Target, a PaaI family thioesterase from an Alphaproteobacteria bacterium: MTLQLPDGYSEIVMENPFLDLVGPIYGRDNEGRIEIGLYADDRHKNPGGVVHGGLLMTLVDNLMGATIHHTVGARYAATVSLNCDFLSATKPGEWISGIGEVTRHTRSMVFIRGDIKADDRLVMSATGIFKFLDKPTTR

Starting binder, a nanobody (VHH): QVQLVESGGGLVQAGGSLRLSCAASGFTFSSYYMAWYRQAPGKEREWVAAISPDGSSTKYADSVKGRFTISRDNAKNTVYLQMNSLKPEDTAVYYCYVIGGFFYWGQGTQVTVSA

The predicted pose of the binder on its target:
Amino acid sequence: MTLQLPDGYSEIVMENPFLDLVGPIYGRDNEGRIEIGLYADDRHKNPGGVVHGGLLMTLVDNLMGATIHHTVGARYAATVSLNCDFLSATKPGEWISGIGEVTRHTRSMVFIRGDIKADDRLVMSATGIFKFLDKPTTR
Amino acid sequence: QVQLVESGGGLVQAGGSLRLSCAASGFTFSSYYMAWYRQAPGKEREWVAAISPDGSSTKYADSVKGRFTISRDNAKNTVYLQMNSLKPEDTAVYYCYVIGGFFYWGQGTQVTVSA
């Protein structure tokens, strides 16, 4: 690997063809708290030369799914709602990382928030609603 | 495909010892941090210990420091948890976990510590 990762990060082992298009994506487990990260590069740019907002949404959706699975149960959950506030632009060369936190869960629903930073700068604040499923969906 | 198979659990009296093993496959084991978690009935899964890819750095939850030792053998793709001075509070299903493996959990191994 030619890039120096922050301490404790490993490349994710999940086979996810969509994430492979934008990856590599990295994970850290800070004493039970899931973090994800990615180095932004030229593949991630929008026409204006900054990181595409859709990349940040992809990261936070994955962060939330992983956080739910890790903390509240090994059950499939589908995104019902994802609400994202884009607070600052990001650029190629920045380390994009995120932390998620389940705010509440019921038998069938999970409410979660996530923050994304570029280096130390908060660039996205998000909330999510997920629904547990009995089986994986095909979508 | 990531697979994690935990073993070595059992029934033990308080003050006893057990050594757990976790056989890993489906990823380049020596490149990854590994962790142990546990889950008691009716409780959330809790982090127990973690170890760096080359084994040089370890961290422990406060509740197990000084009693548990995490180690790894990269030639055997195996991570271990040596558990000494066991207490009834250590009763749980123990899971190993590859950091970055978010959705991959094995079936775990049951540890039961009787008074």

The site spanned a target loop stretch from Asp7 to Met14, strand residues Gly27 to Asp29, Ile34 and Ile36, loop residues Glu31, Gly32 and Ala74, and a helical face bearing Ala66, His69 and His70. Numbering ran sequentially along each chain, without an antibody scheme. All structures and the effects of all edits were inferred by computation, not measured. Each variant was compared with its parent, the best design up to that point.

## Variant 1: Y33L

Binder Tyr33, in CDR1, hydrogen-bonded to target Asp7 and lay against Gly8. In mutant Y33L, predicted target binding was greatly diminished. No reliable pose emerged, and the parent stayed. Leucine lacks both the flat ring and the hydroxyl, either of which may have mattered against this loop.

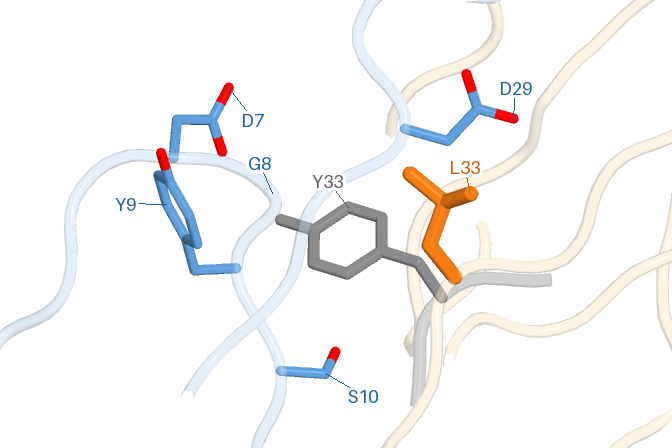
Y33L near target Asp7 and Gly8, with the old side chain gray, the new one orange and target residues blue. In every panel, a dashed line is a polar contact in that particular model; the discussion ignores those that don't recur across predictions.

## Variant 2: F103Q

Binder Phe103, in CDR3, rested on target Met14, Gly65, Ala66 and His69. Predicted affinity for the F103Q variant went down sharply. The complex was too uncertain to read, but a polar amide probably suited this largely nonpolar patch poorly.

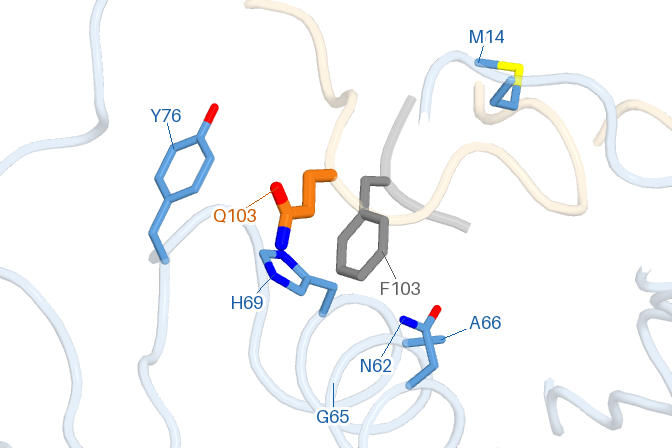
F103Q with target Met14, Gly65, Ala66 and His69.

## Variant 3: Y97R+F103N+Y104H

Three binder CDR3 aromatics changed: Tyr97, which touched target His70; Phe103, on the helix and Met14; and Tyr104, against Val13 and Met14. With Y97R+F103N+Y104H, the modelled affinity fell steeply. No dependable pose remained. Losing so much hydrophobic surface was a plausible cause, though no single edit could be blamed.

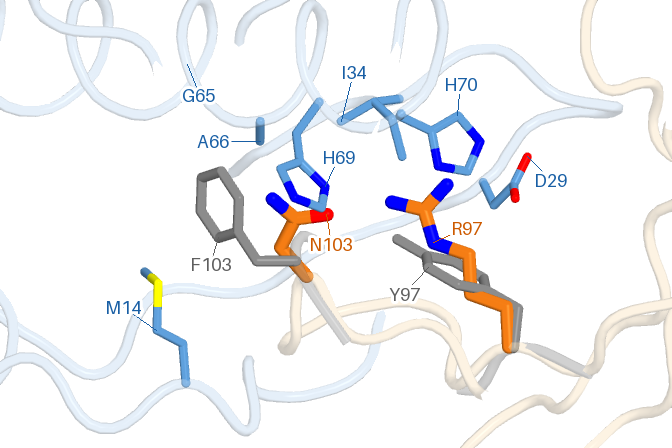
F103N and Y97R, laid onto the parent's pose, near target Met14, Ala66, His69 and His70.

## Variant 4: F102R

Binder Phe102, in CDR3, sat among target Ile12, Gly27, Ile34, Ile36 and Ala66. Against the parent, F102R was predicted to bind far more weakly. It found no convincing placement, presumably because a pocket lined with isoleucines could not compensate a buried charge.

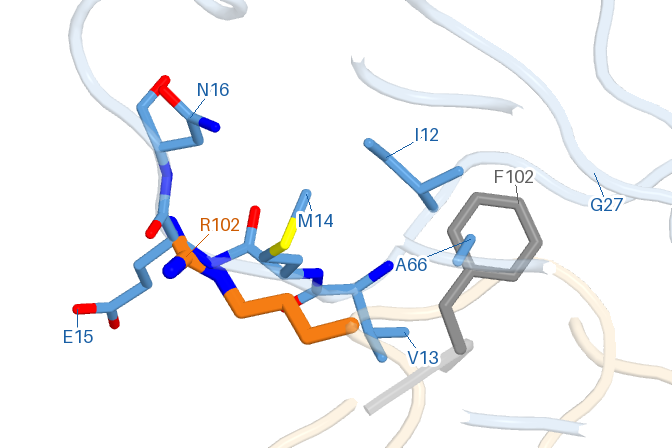
F102R, laid onto the parent's pose, near target Ile12, Gly27 and Ala66.

## Variant 5: K59G

Binder Lys59, in CDR2, only grazed target Glu31. K59G was set against the parent, and its computed binding was far inferior. The pose became uncertain, which so faint a contact did not explain. Glycine may have loosened the binder's strand or removed a favorable charge.

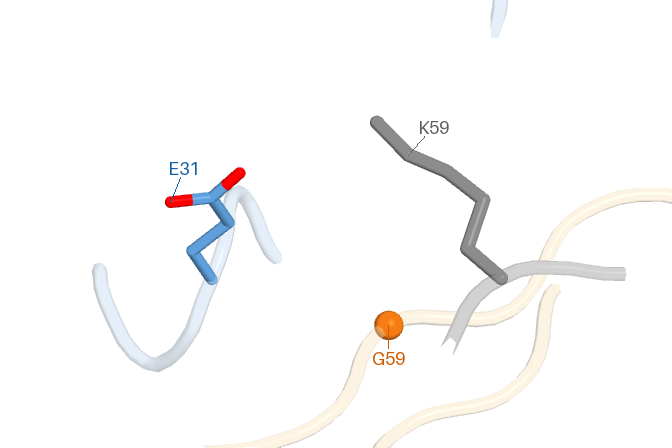
K59G beside target Glu31.

## Variant 6: Y104D

Binder Tyr104 covered target Val13 and Met14. In mutant Y104D, predicted binding was severely reduced. No trustworthy complex formed. A short carboxylate was probably poor cover for two hydrophobic side chains.

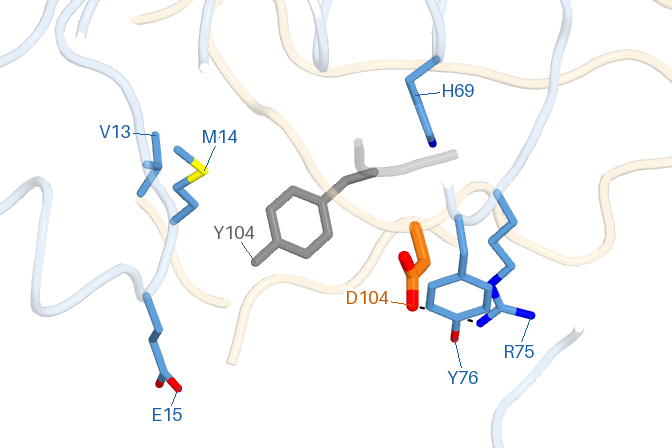
Y104D with target Val13, Met14 and Glu15.

## Variant 7: Y104R

The same binder tyrosine, over target Val13 and Met14, became arginine. Predicted affinity for Y104R went far down, again without a clear pose. Since both charges fared badly, the lost ring seemed more important than the sign of the charge.

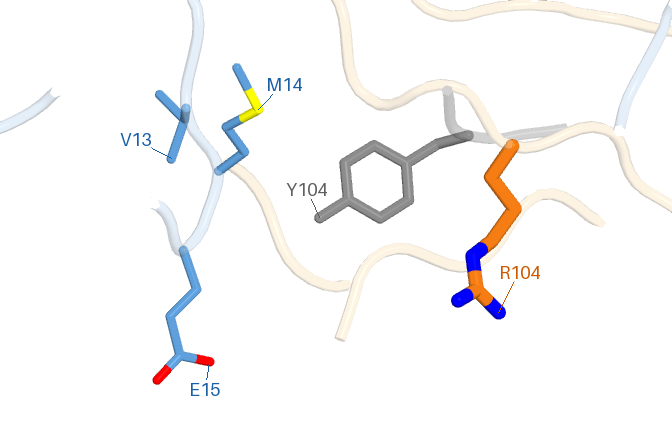
Y104R with target Val13, Met14 and Glu15.

## Variant 8: K59Y+V98A+G100N

Binder Lys59 brushed target Glu31. In CDR3, Val98 brushed target Val13, and Gly100 shared a backbone hydrogen bond with it. With K59Y+V98A+G100N, expected affinity fell heavily. The binder could not be placed with confidence. Asparagine may have distorted a turn that needed glycine, but the edits were not separated.

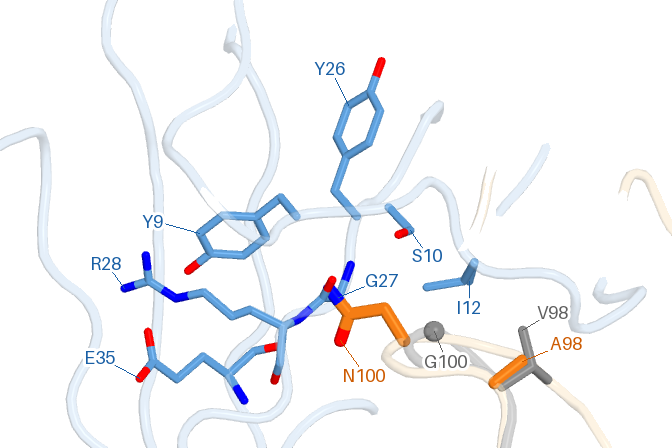
G100N and V98A, laid onto the parent's pose, near target Ile12, Gly27 and Arg28.

## Variant 9: Y32F+I99P+F102P

Binder Tyr32, in CDR1, touched target Ser10, Glu11 and Val13 and hydrogen-bonded to the Glu11 backbone. Binder Ile99 leaned on target Arg28 and Asp29, and Phe102 occupied the isoleucine pocket. Relative to the parent, Y32F+I99P+F102P was modelled as a much weaker binder, with no settled pose. Two prolines could have bent CDR3 and underfilled the pocket, while Tyr32 lost its hydroxyl.

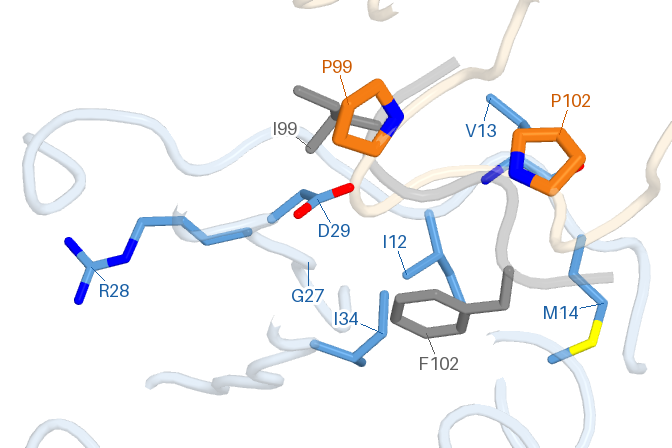
F102P and I99P, laid onto the parent's pose, near target Ile12, Arg28, Asp29 and Ile34.

## Variant 10: G101R+Y104R

Binder Gly101, in CDR3, made glancing contact with target Val13, and Tyr104 covered Val13 and Met14. Set against the parent, G101R+Y104R was far inferior in predicted binding. Its pose was unresolved. Y104R had done comparable damage alone, so G101R offered no rescue, and its own effect remained unknown.

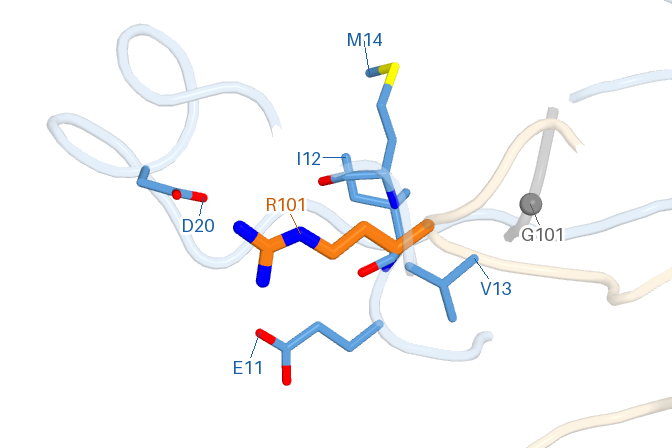
G101R, laid onto the parent's pose, near target Glu11, Ile12, Val13 and Met14.

## Variant 11: Y33R+F103Y

Binder Tyr33 met target Asp7 and Gly8, while Phe103 lay against Met14 and the helix. In mutant Y33R+F103Y, computed binding was greatly diminished. No credible pose appeared, although arginine might in principle have paired with Asp7. The earlier Y33L result cast suspicion on the loss of Tyr33. The starting design was still the parent.

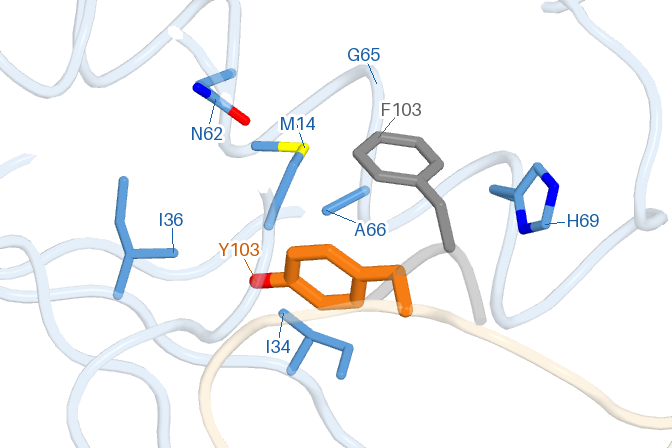
F103Y, laid onto the parent's pose, near target Met14, Gly65, Ala66 and His69.

## Variant 12: Y32R+F103Y

Binder Tyr32 touched target Ser10, Glu11 and Val13, and Phe103 touched Met14, Gly65, Ala66 and His69. Predicted affinity for Y32R+F103Y went up, and it became the parent.

Arg32 kept the Ser10 contact and the hydrogen bond to the Glu11 backbone but left Val13. Its positive charge may have suited that glutamate. Tyr103 retained the phenylalanine's contacts, reached target Tyr76 and hydrogen-bonded to the Ala66 backbone. Neither edit could claim the gain alone, but tyrosine was evidently acceptable at 103, further implicating Y33R in the previous variant.

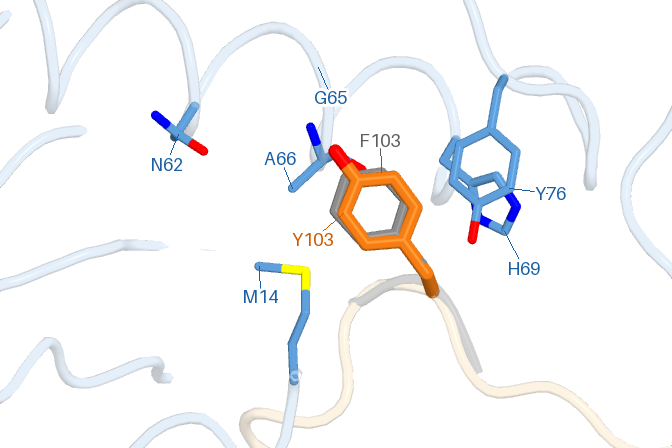
F103Y with target Met14, Ala66, His69 and Tyr76.

## Variant 13: F102W

Binder Phe102 had been lodged among target Ile12, Gly27, Ile34, Ile36 and Ala66. With F102W, modelled affinity rose, and the edit was carried forward. Trp102 kept the three isoleucines and Ala66 but no longer touched Gly27. The gain belonged to this single edit, probably because the larger indole filled the hydrophobic pocket more fully.

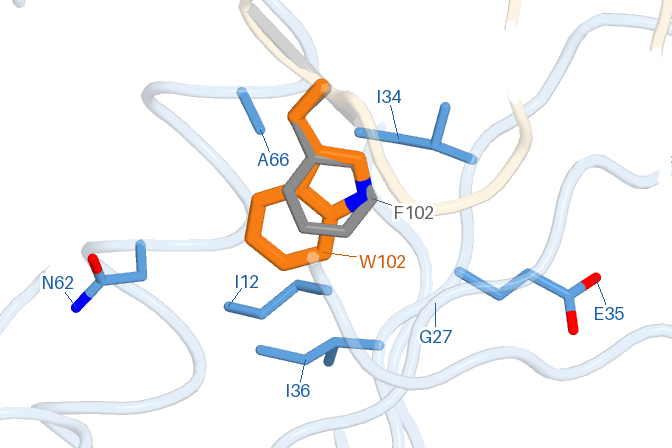
F102W among target Ile12, Ile34, Ile36 and Ala66.

## Variant 14: W102L+Y103L

Binder Trp102 filled the pocket, and Tyr103 spanned target Met14, the helix and Tyr76. Compared with the parent, W102L+Y103L was predicted to bind much more weakly and was dropped.

Leu102 lost target Ile36, though its backbone gained a hydrogen bond to His69. Leu103 held only Met14 and His69, losing the bond to Ala66. Binder Tyr33 also lost a hydrogen bond it had been making to the target Gly8 backbone. Shrinking both rings likely left the center of the interface underfilled.

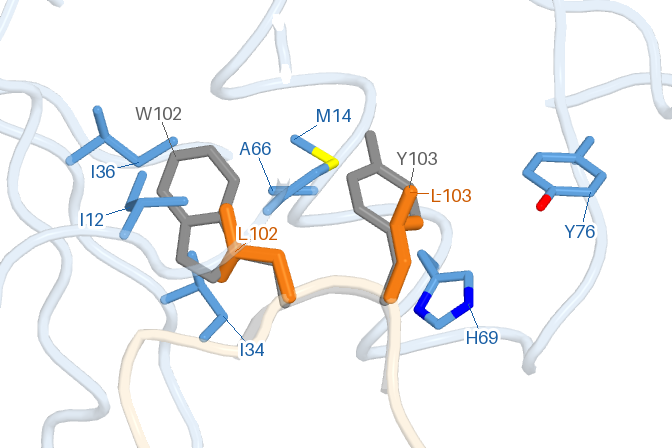
W102L and Y103L with target Ile12, Met14, Ile36, Ala66 and His69.

## Variant 15: V98W

Binder Val98 had no consistent target contact in this parent. V98W was set against it, and predicted binding was far inferior, so valine stayed.

Trp98 reached target Val13, and binder Glu44 gained a hydrogen bond to target His105. However, binder Val2 left Val13, Tyr33 lost its bond to Gly8, and Tyr103 left Tyr76. These scattered changes suggested that the bulky ring had shifted the whole binder.

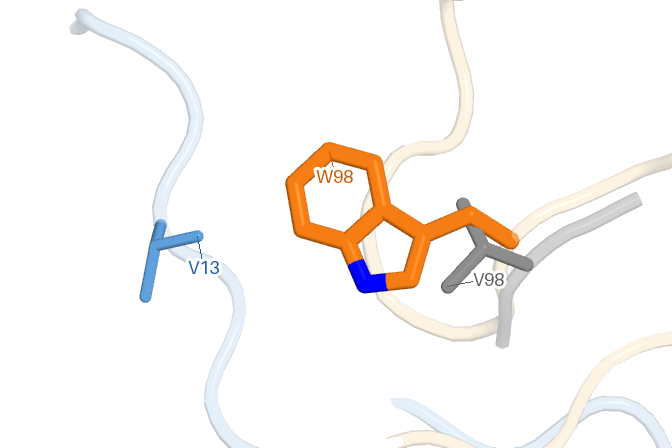
V98W beside target Val13.

## Variant 16: F27Y+Y97F+Y103L

Binder Phe27, in CDR1, now only skimmed target Val13. Tyr97 touched target His70, and Tyr103 lay along the helix, bonded to the Ala66 backbone. In mutant F27Y+Y97F+Y103L, predicted binding was enhanced, making it the new parent.

Tyr27 settled against Val13. Phe97 added Asp29 and Ile34 to its His70 contact, perhaps fitting closer without a hydroxyl. Leu103 touched Met14, His69 and Ala74. Binder Arg32 and Val98 gained Val13, and Ile99 gained Ile12, while Arg32 left Ser10, Trp102 left Ile12, and Gly100 lost its backbone bond to Val13.

Credit for this repacking could not be divided. Still, leucine was tolerated at 103 with Trp102 present, which pointed to W102L as the likelier liability in variant 14.

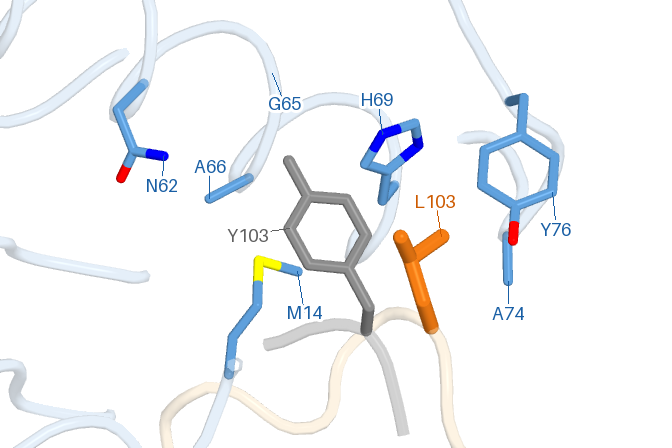
Y103L with target Met14, His69 and Ala74.

## Variant 17: F97Y+V98W

Binder Phe97 contacted target Asp29, Ile34 and His70, and Val98 touched Val13. Predicted affinity for F97Y+V98W went down steeply, and the parent was kept. No reliable pose survived. Tryptophan at 98 was the likelier cause, having been harmful alone, whereas earlier parents had accommodated Tyr97.

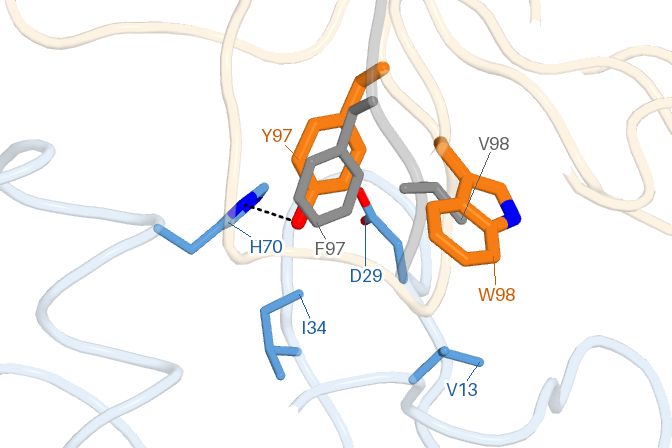
F97Y and V98W with target Val13, Asp29, Ile34 and His70.

## Final design

The best design was variant 16, carrying F27Y+Y32R+Y97F+F102W+F103L relative to the start. Its interface was modelled with confidence, and its predicted binding was far better than the starting design's.

Final sequence: QVQLVESGGGLVQAGGSLRLSCAASGYTFSSRYMAWYRQAPGKEREWVAAISPDGSSTKYADSVKGRFTISRDNAKNTVYLQMNSLKPEDTAVYYCFVIGGWLYWGQGTQVTVSA

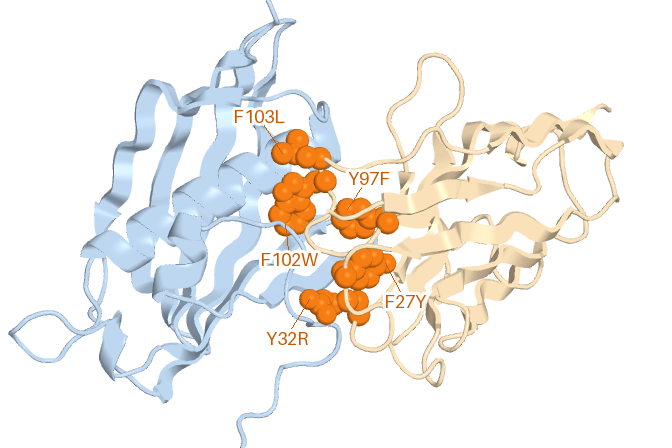
The final complex, with the target pale blue, the binder pale orange and side chains that differ from the start as orange spheres.

## What this target wanted

The predictions favored a hydrophobic CDR3 core. Binder position 102 did best with a large aromatic, tryptophan, against target Ile34, Ile36 and the helix. Position 103 accepted phenylalanine, tyrosine or, alongside other edits, leucine, against Met14 and His69. Tyr104 covered Met14, Phe97 met Ile34 and His70, and Ile99 lay against the target strands while its backbone bonded to Val13.

Around that core, the predictions favored keeping Tyr33 beside target Gly8. Position 32 reached the Glu11 backbone with either tyrosine or arginine, and Tyr27 and a compact Val98 flanked Val13. Binder framework residues Tyr37, hydrogen-bonded to target Asp29 and His70, Trp47 and Trp105 also contributed contacts but were never varied.

The predictions disfavored charge at 102 or 104, polar amides at 103, tryptophan at 98 and replacement of Tyr33 or Lys59. Prolines in CDR3, leucine at 102 and edits to Gly100 or Gly101 appeared only in poorly performing combinations, so the evidence against them was weaker.